# Side-chain replacements in a minibinder against KhpA

The site on the bacterial RNA-binding protein KhpA posed a problem of mixed chemistry. Its helices presented aliphatic and aromatic side chains alongside lysines and arginines, so a binder had to cover nonpolar surface while leaving nearby charges paired or solvated.

Target sequence: MAQESDVAFLEYVVKALVDAPDDVKINRTVDEMGVLLTLSISPVDMGKVIGRSGNTAKAIRTLLRVVGMKNNARVNLKINEPEGGTRPERSATKSVDEAMEDLKI

Starting minibinder, 88 residues: QRIRLYPIYLSSKPEVFAEALRMAGPEDMRRAVRELREDLSSVEVTEEERERIARRARPVDVLDLRSGDERLILVFGKDGRAAIFEIN

Predicted complex (target, then binder):
Amino acid sequence: MAQESDVAFLEYVVKALVDAPDDVKINRTVDEMGVLLTLSISPVDMGKVIGRSGNTAKAIRTLLRVVGMKNNARVNLKINEPEGGTRPERSATKSVDEAMEDLKI
Amino acid sequence: QRIRLYPIYLSSKPEVFAEALRMAGPEDMRRAVRELREDLSSVEVTEEERERIARRARPVDVLDLRSGDERLILVFGKDGRAAIFEIN
């Protein structure tokens, strides 16, 4: 694992999740506050990367943060969204009972 | 022992996250799992319920992490469903 492991990790996960992997672009910038990875994907794949209630994006960001800690770097993820297409945050939190029903138990 | 279940939706391809966690290694895996569950709701379950839930999920992958008295079992089901079992 080289010092660019954060880009390799993000690329691996995102390209595996999307239907248009050739449209995946990752820009990496570094400043005094840490590393910023800026992700661009096809608009048709945005829902696959964000996920229900933003949980997929949260999982990606969490794993990136862990990868960054291995390299003593704070890694932040910015996902480029289409102009004027800001997704509203889903505010509803599922109850545990609703979540267990989703697992069909 | 006490078993807590943290259900979570990850993605339509949960096996990607299971592989990513394995690439991180055991210490980083445990840290990532703790951060993933930070905002999740949970319920206490019995061992029989845990086994039943895992069987019904028909998991695509299972990660079993142990550190001292803490054990975390991640079950990656189909359709983006996953569950974290915290056993203390």

All structures and binding outcomes here came from prediction, and none was measured. Each mutant was built from and compared with the parent sequence, meaning the best design up to that point.

## 1. K13L

K13L was predicted to impair binding to the target. In the parent sequence, this loop lysine hydrogen-bonded to the backbone of target A16 and lay against target L17. Leucine kept the hydrocarbon character but had no side-chain donor, which may explain why the mutant could not be placed reliably. Binder K13 was retained.

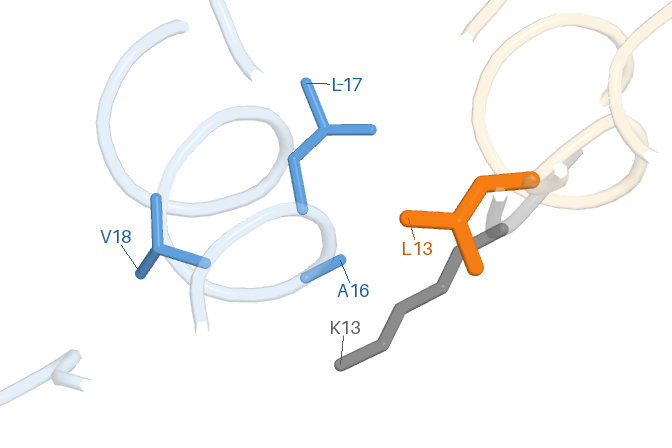
K13L near target A16, L17 and V18, with the old side chain in gray, the new one in orange and target residues in blue. The close-ups each come from a single predicted structure, whose polar contacts are dashed; a bond that most other predictions lack is treated as absent in the text.

## 2. V16Y/S42Y

The V16Y/S42Y form of the binder gripped the target less tightly in the model. Binder V16, on helix 1, had nestled against target V13, A16 and L17, while loop residue S42 only grazed target V96. No dependable pose emerged. Tyrosine may have crowded the valine's niche, but the two replacements were not separated, and neither was kept.

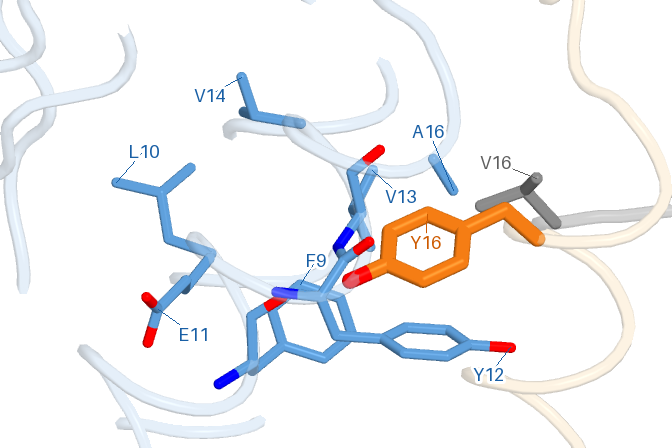
V16Y laid onto the parent pose, with target residues including Y12, V13 and A16.

## 3. L10R

The L10R mutant probably bound less strongly, according to the prediction, and was set aside. Binder L10, in the loop after strand 1, had hydrogen-bonded through its backbone to target T56. Arginine could in principle do the same, and the mutant's placement was uncertain, so the contacts did not explain the loss.

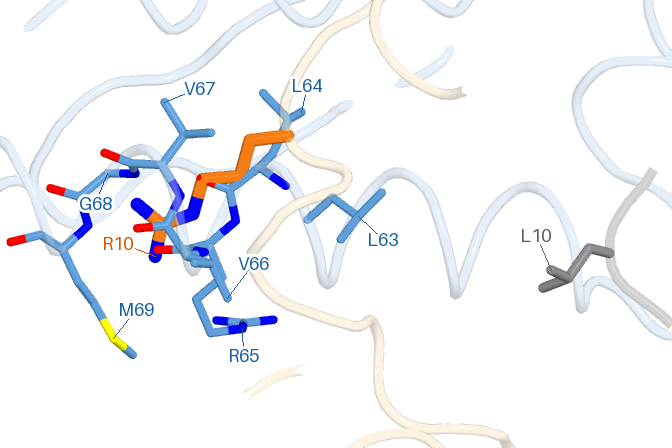
L10R overlaid on the parent pose, with target residues L63 through M69.

## 4. R31E/S42T

R31E/S42T gave what was computed to be a poorer binder than the parent sequence. Binder R31, on helix 2, had rested against target M69, and binder S42 had made little contact. The mutant lacked a trustworthy pose. Glutamate's shorter reach, or its charge beside binder D28 and E35, could have mattered, but so could the threonine. Both replacements were dropped.

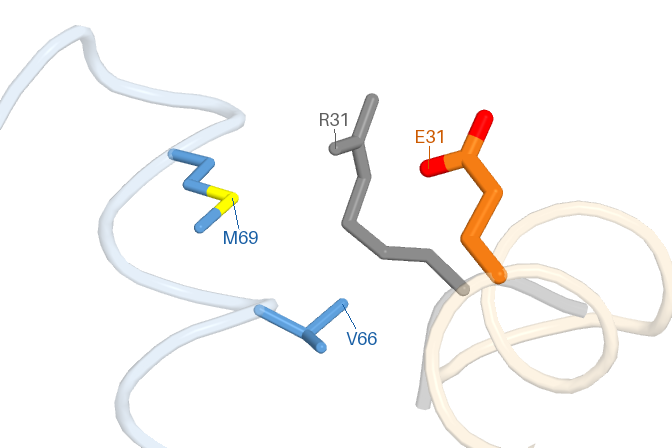
R31E superimposed on the parent pose, beside target V66 and M69.

## 5. F17W

When the binder carried F17W, its predicted affinity fell. Binder F17 had projected from helix 1 into a largely nonpolar pocket formed by target V13, L17, T56, A59, I60 and L63. The larger indole may have fitted that space poorly, although no reliable complex was available to show it. Phenylalanine stayed.

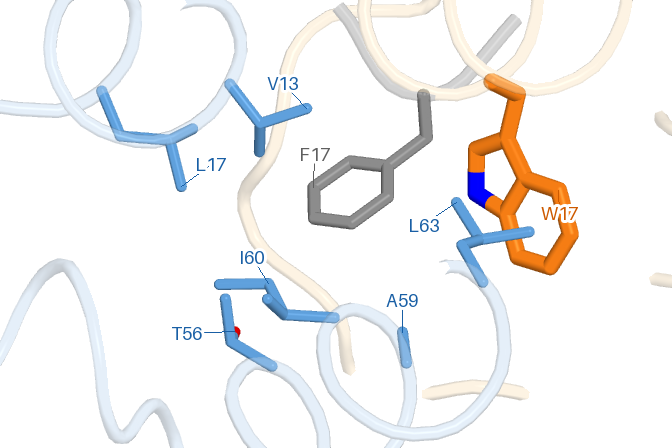
F17W laid onto the parent pose, among target V13, L17, T56, A59, I60 and L63.

## 6. L10A

With L10A, the modelled binder appeared to hold the target less tightly, and leucine was kept. The mutant had no well-defined binding position. Like arginine, alanine still had the backbone atoms needed to bond to target T56. Losses with both a long, charged side chain and a small one suggested that leucine's shape helped to set the loop.

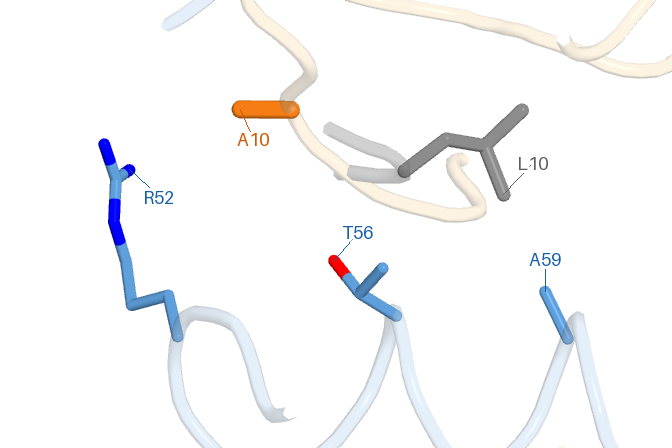
L10A overlaid on the parent pose, near target R52, T56 and A59.

## 7. F17D

F17D weakened the computed binding and was not carried forward. The aromatic ring that had filled the pocket around target L17 and I60 was gone, and no convincing pose remained. Aspartate was probably too short for that space, and burying a carboxylate without a partner is generally costly.

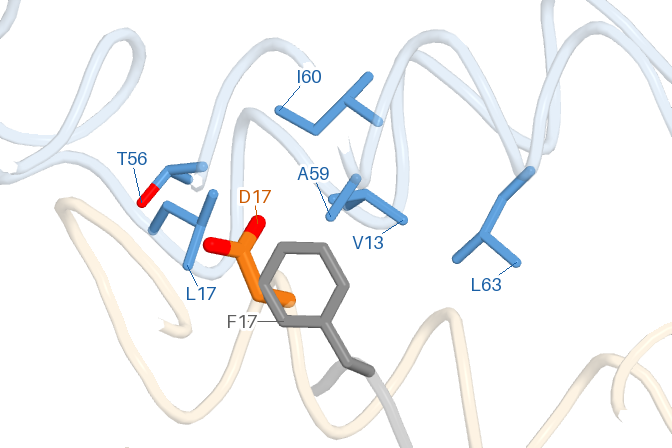
F17D superimposed on the parent pose, among target V13, L17, T56, A59, I60 and L63.

## 8. L21F/S41P

The L21F/S41P form was predicted to grip the target far more tightly. On binder helix 1, F21 met target L63 as leucine had, while loop residue P41 settled against target V96, which serine had only brushed. Binder E19 gained a hydrogen bond to target Y12. Binder L36 left target T62 for packing and a backbone hydrogen bond with target K58, which lost its salt bridge to binder D39.

A broader nonpolar face at position 21 and a stiffer loop at position 41 were both plausible causes, and neither was tested alone. The double mutant became the parent sequence.

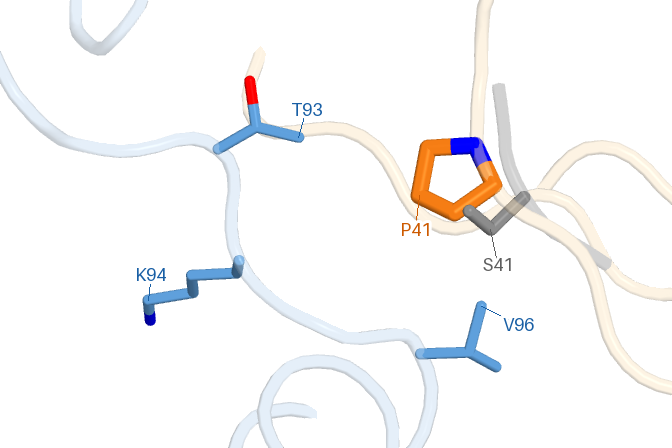
S41P with target T93, K94 and V96.

## 9. I8M

The I8M mutant was expected to bind less strongly. Binder I8, on strand 1, had leaned on target N55, whereas methionine scarcely touched it. The hydrogen bond from binder E19 to target Y12 also disappeared. Beta-branched isoleucine suits a strand and may have held the contact better than a flexible chain. It was retained.

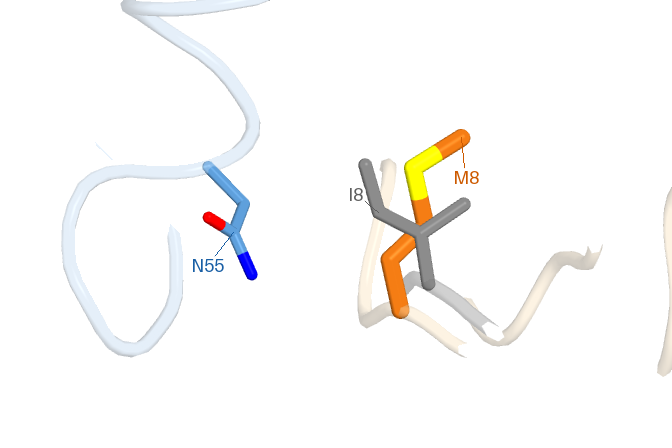
I8M beside target N55.

## 10. M23Q

M23Q yielded a much poorer binder than the parent sequence in the prediction, and was discarded. Binder M23, on helix 1, had lain against target Y12, but glutamine only skimmed target K70. Binder V16 also lost contact with target L17, and binder E19 lost its hydrogen bond to target Y12. A polar amide was presumably a poor substitute for a thioether against an aromatic ring.

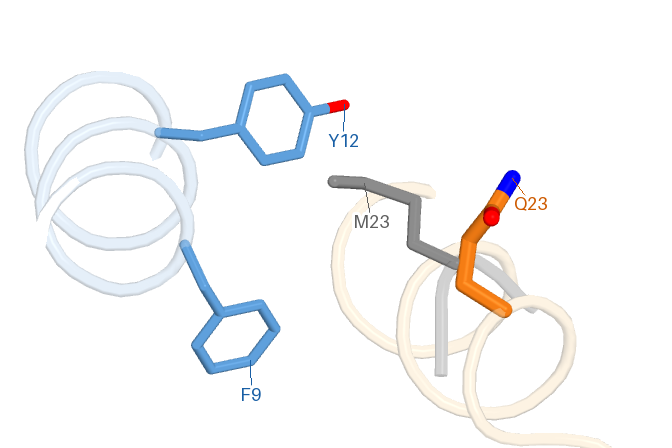
M23Q with target F9 and Y12.

## 11. I53V

Once the binder carried I53V, its computed affinity fell sharply. Binder I53, on helix 3, had reached target L103, while valine made only glancing contact with target I105. Binder V43 parted from target M100 and the bond from binder E19 to target Y12 broke, though binder F17 gained contact with target L63. Removing one methylene may have loosened the hold on the target's C-terminal helix. Isoleucine stayed.

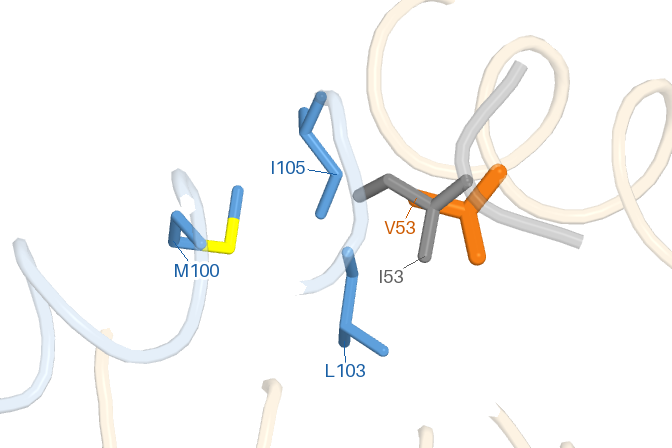
I53V near target M100, L103 and I105.

## 12. L10P

With L10P, the binder appeared to bind far less tightly in the model, and the parent sequence stood. No credible pose was found. Proline lacks an amide hydrogen and restricts backbone angles, either of which could have disrupted the hydrogen bond to target T56. That would have added to the loss of leucine's shape, which L10R and L10A shared.

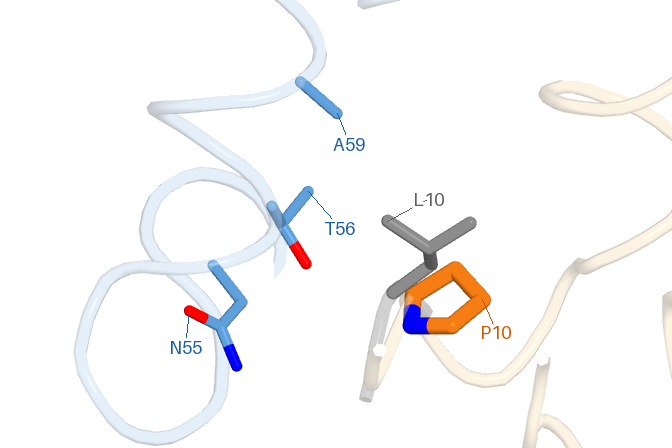
L10P with target N55, T56 and A59.

## 13. F17V

F17V severely impaired predicted binding and was rejected. In this parent sequence, binder F17 touched target L17, T56, A59 and I60, whereas the mutant could not be positioned with confidence. Valine was nonpolar but much shorter, suggesting that the pocket needed adequate reach as well as hydrophobicity.

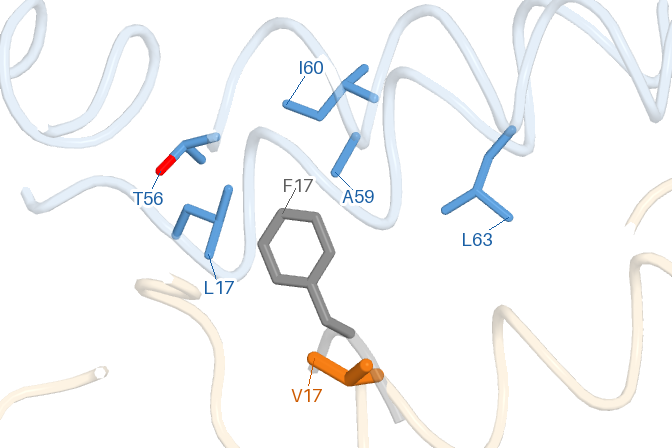
F17V laid onto the parent pose, among target L17, T56, A59, I60 and L63.

## 14. S12D

The S12D form gripped the target more tightly, as modelled. Binder S12, in the loop before helix 1, had no consistent partner. Aspartate formed a salt bridge with target K48, and binder E38 gained a backbone hydrogen bond to target K58. The benefit plausibly came from pairing a charge at a previously unused position. S12D joined L21F/S41P in the parent sequence.

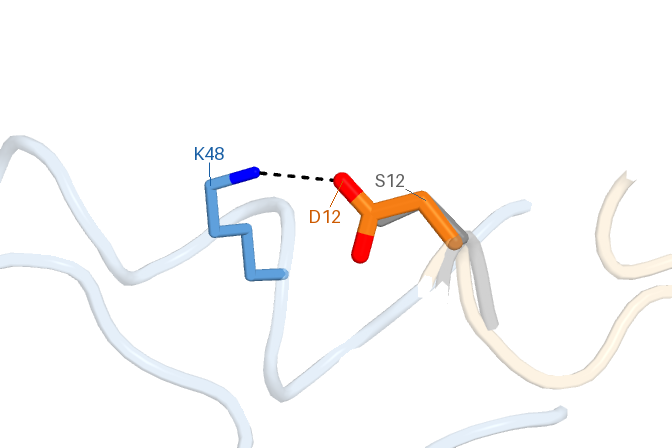
S12D beside target K48.

## 15. F17W

The F17W mutant of the updated parent sequence was predicted to bind far less strongly. Tryptophan kept phenylalanine's contacts with target L17, T56, A59 and I60 and added target L63, while binder D39 regained its salt bridge to target K58. However, binder D12, E19 and E38 lost their polar links to target K48, Y12 and K58, respectively. The bulkier ring may have nudged the surrounding interface out of alignment, and it was not kept.

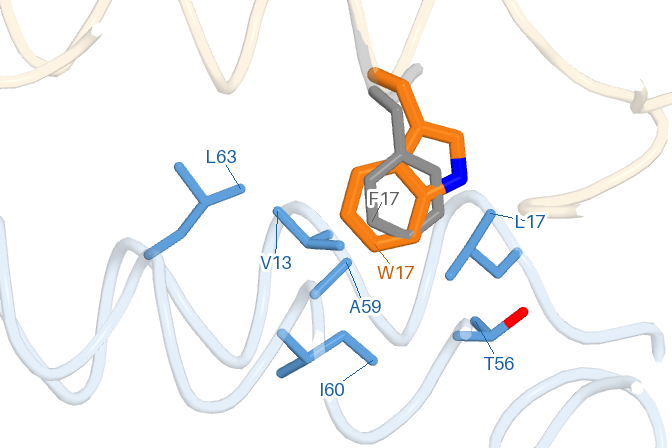
F17W among target V13, L17, T56, A59, I60 and L63.

## 16. A24L

A24L made what was likely a better binder than the parent sequence, by prediction. Binder A24, at the end of helix 1, had offered a backbone hydrogen bond to target K70. Leucine preserved it and also reached target L63 and V66, probably covering nonpolar surface beyond the reach of alanine. The replacement was kept.

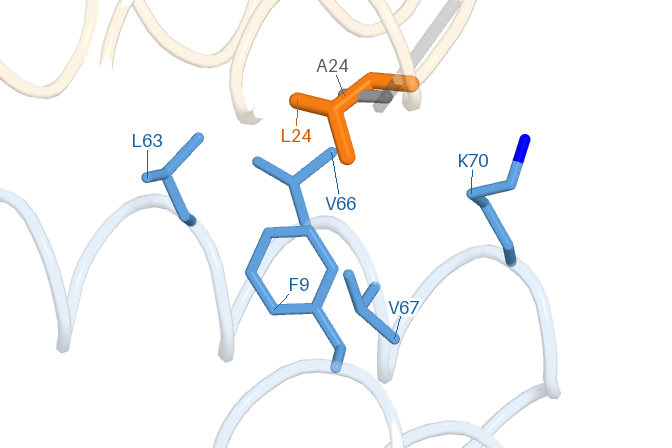
A24L with target F9, L63, V66, V67 and K70.

## The resulting design

The best design overall carried S12D/L21F/A24L/S41P. It was predicted to bind far better than the start, and its interface was modelled with confidence.

Final sequence: QRIRLYPIYLSDKPEVFAEAFRMLGPEDMRRAVRELREDLPSVEVTEEERERIARRARPVDVLDLRSGDERLILVFGKDGRAAIFEIN

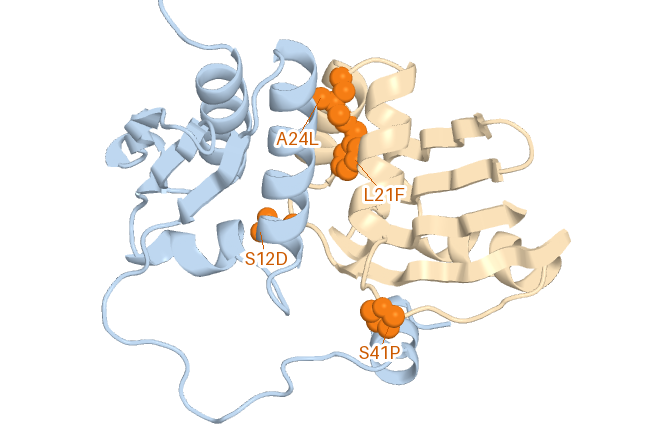
The whole final complex, with the target in pale blue, the binder in pale orange and the side chains changed from the start as orange spheres.

## What the predictions favored

The predictions favored a nonpolar face on binder helix 1, centered on F17 in the pocket around target L17 and I60. Tryptophan, valine and aspartate all fared worse there. Around it, the preferred binder had V16 against target V13, M23 against target F9 and Y12, and F21 and L24 over target L63. A second patch held the target's C-terminal helix, with binder I53 on target L103 and binder P41 and V43 on target V96. Binder F21 and P41 were supported only as a pair.

On strand 1 and the following loop, the models preferred branched I8, leucine at position 10, an acid at position 12 facing target K48, and K13 to bond to the backbone of target A16. The changes to avoid were resizing binder F17, shortening I53, putting proline at position 10, and placing polar groups at positions 17 or 23.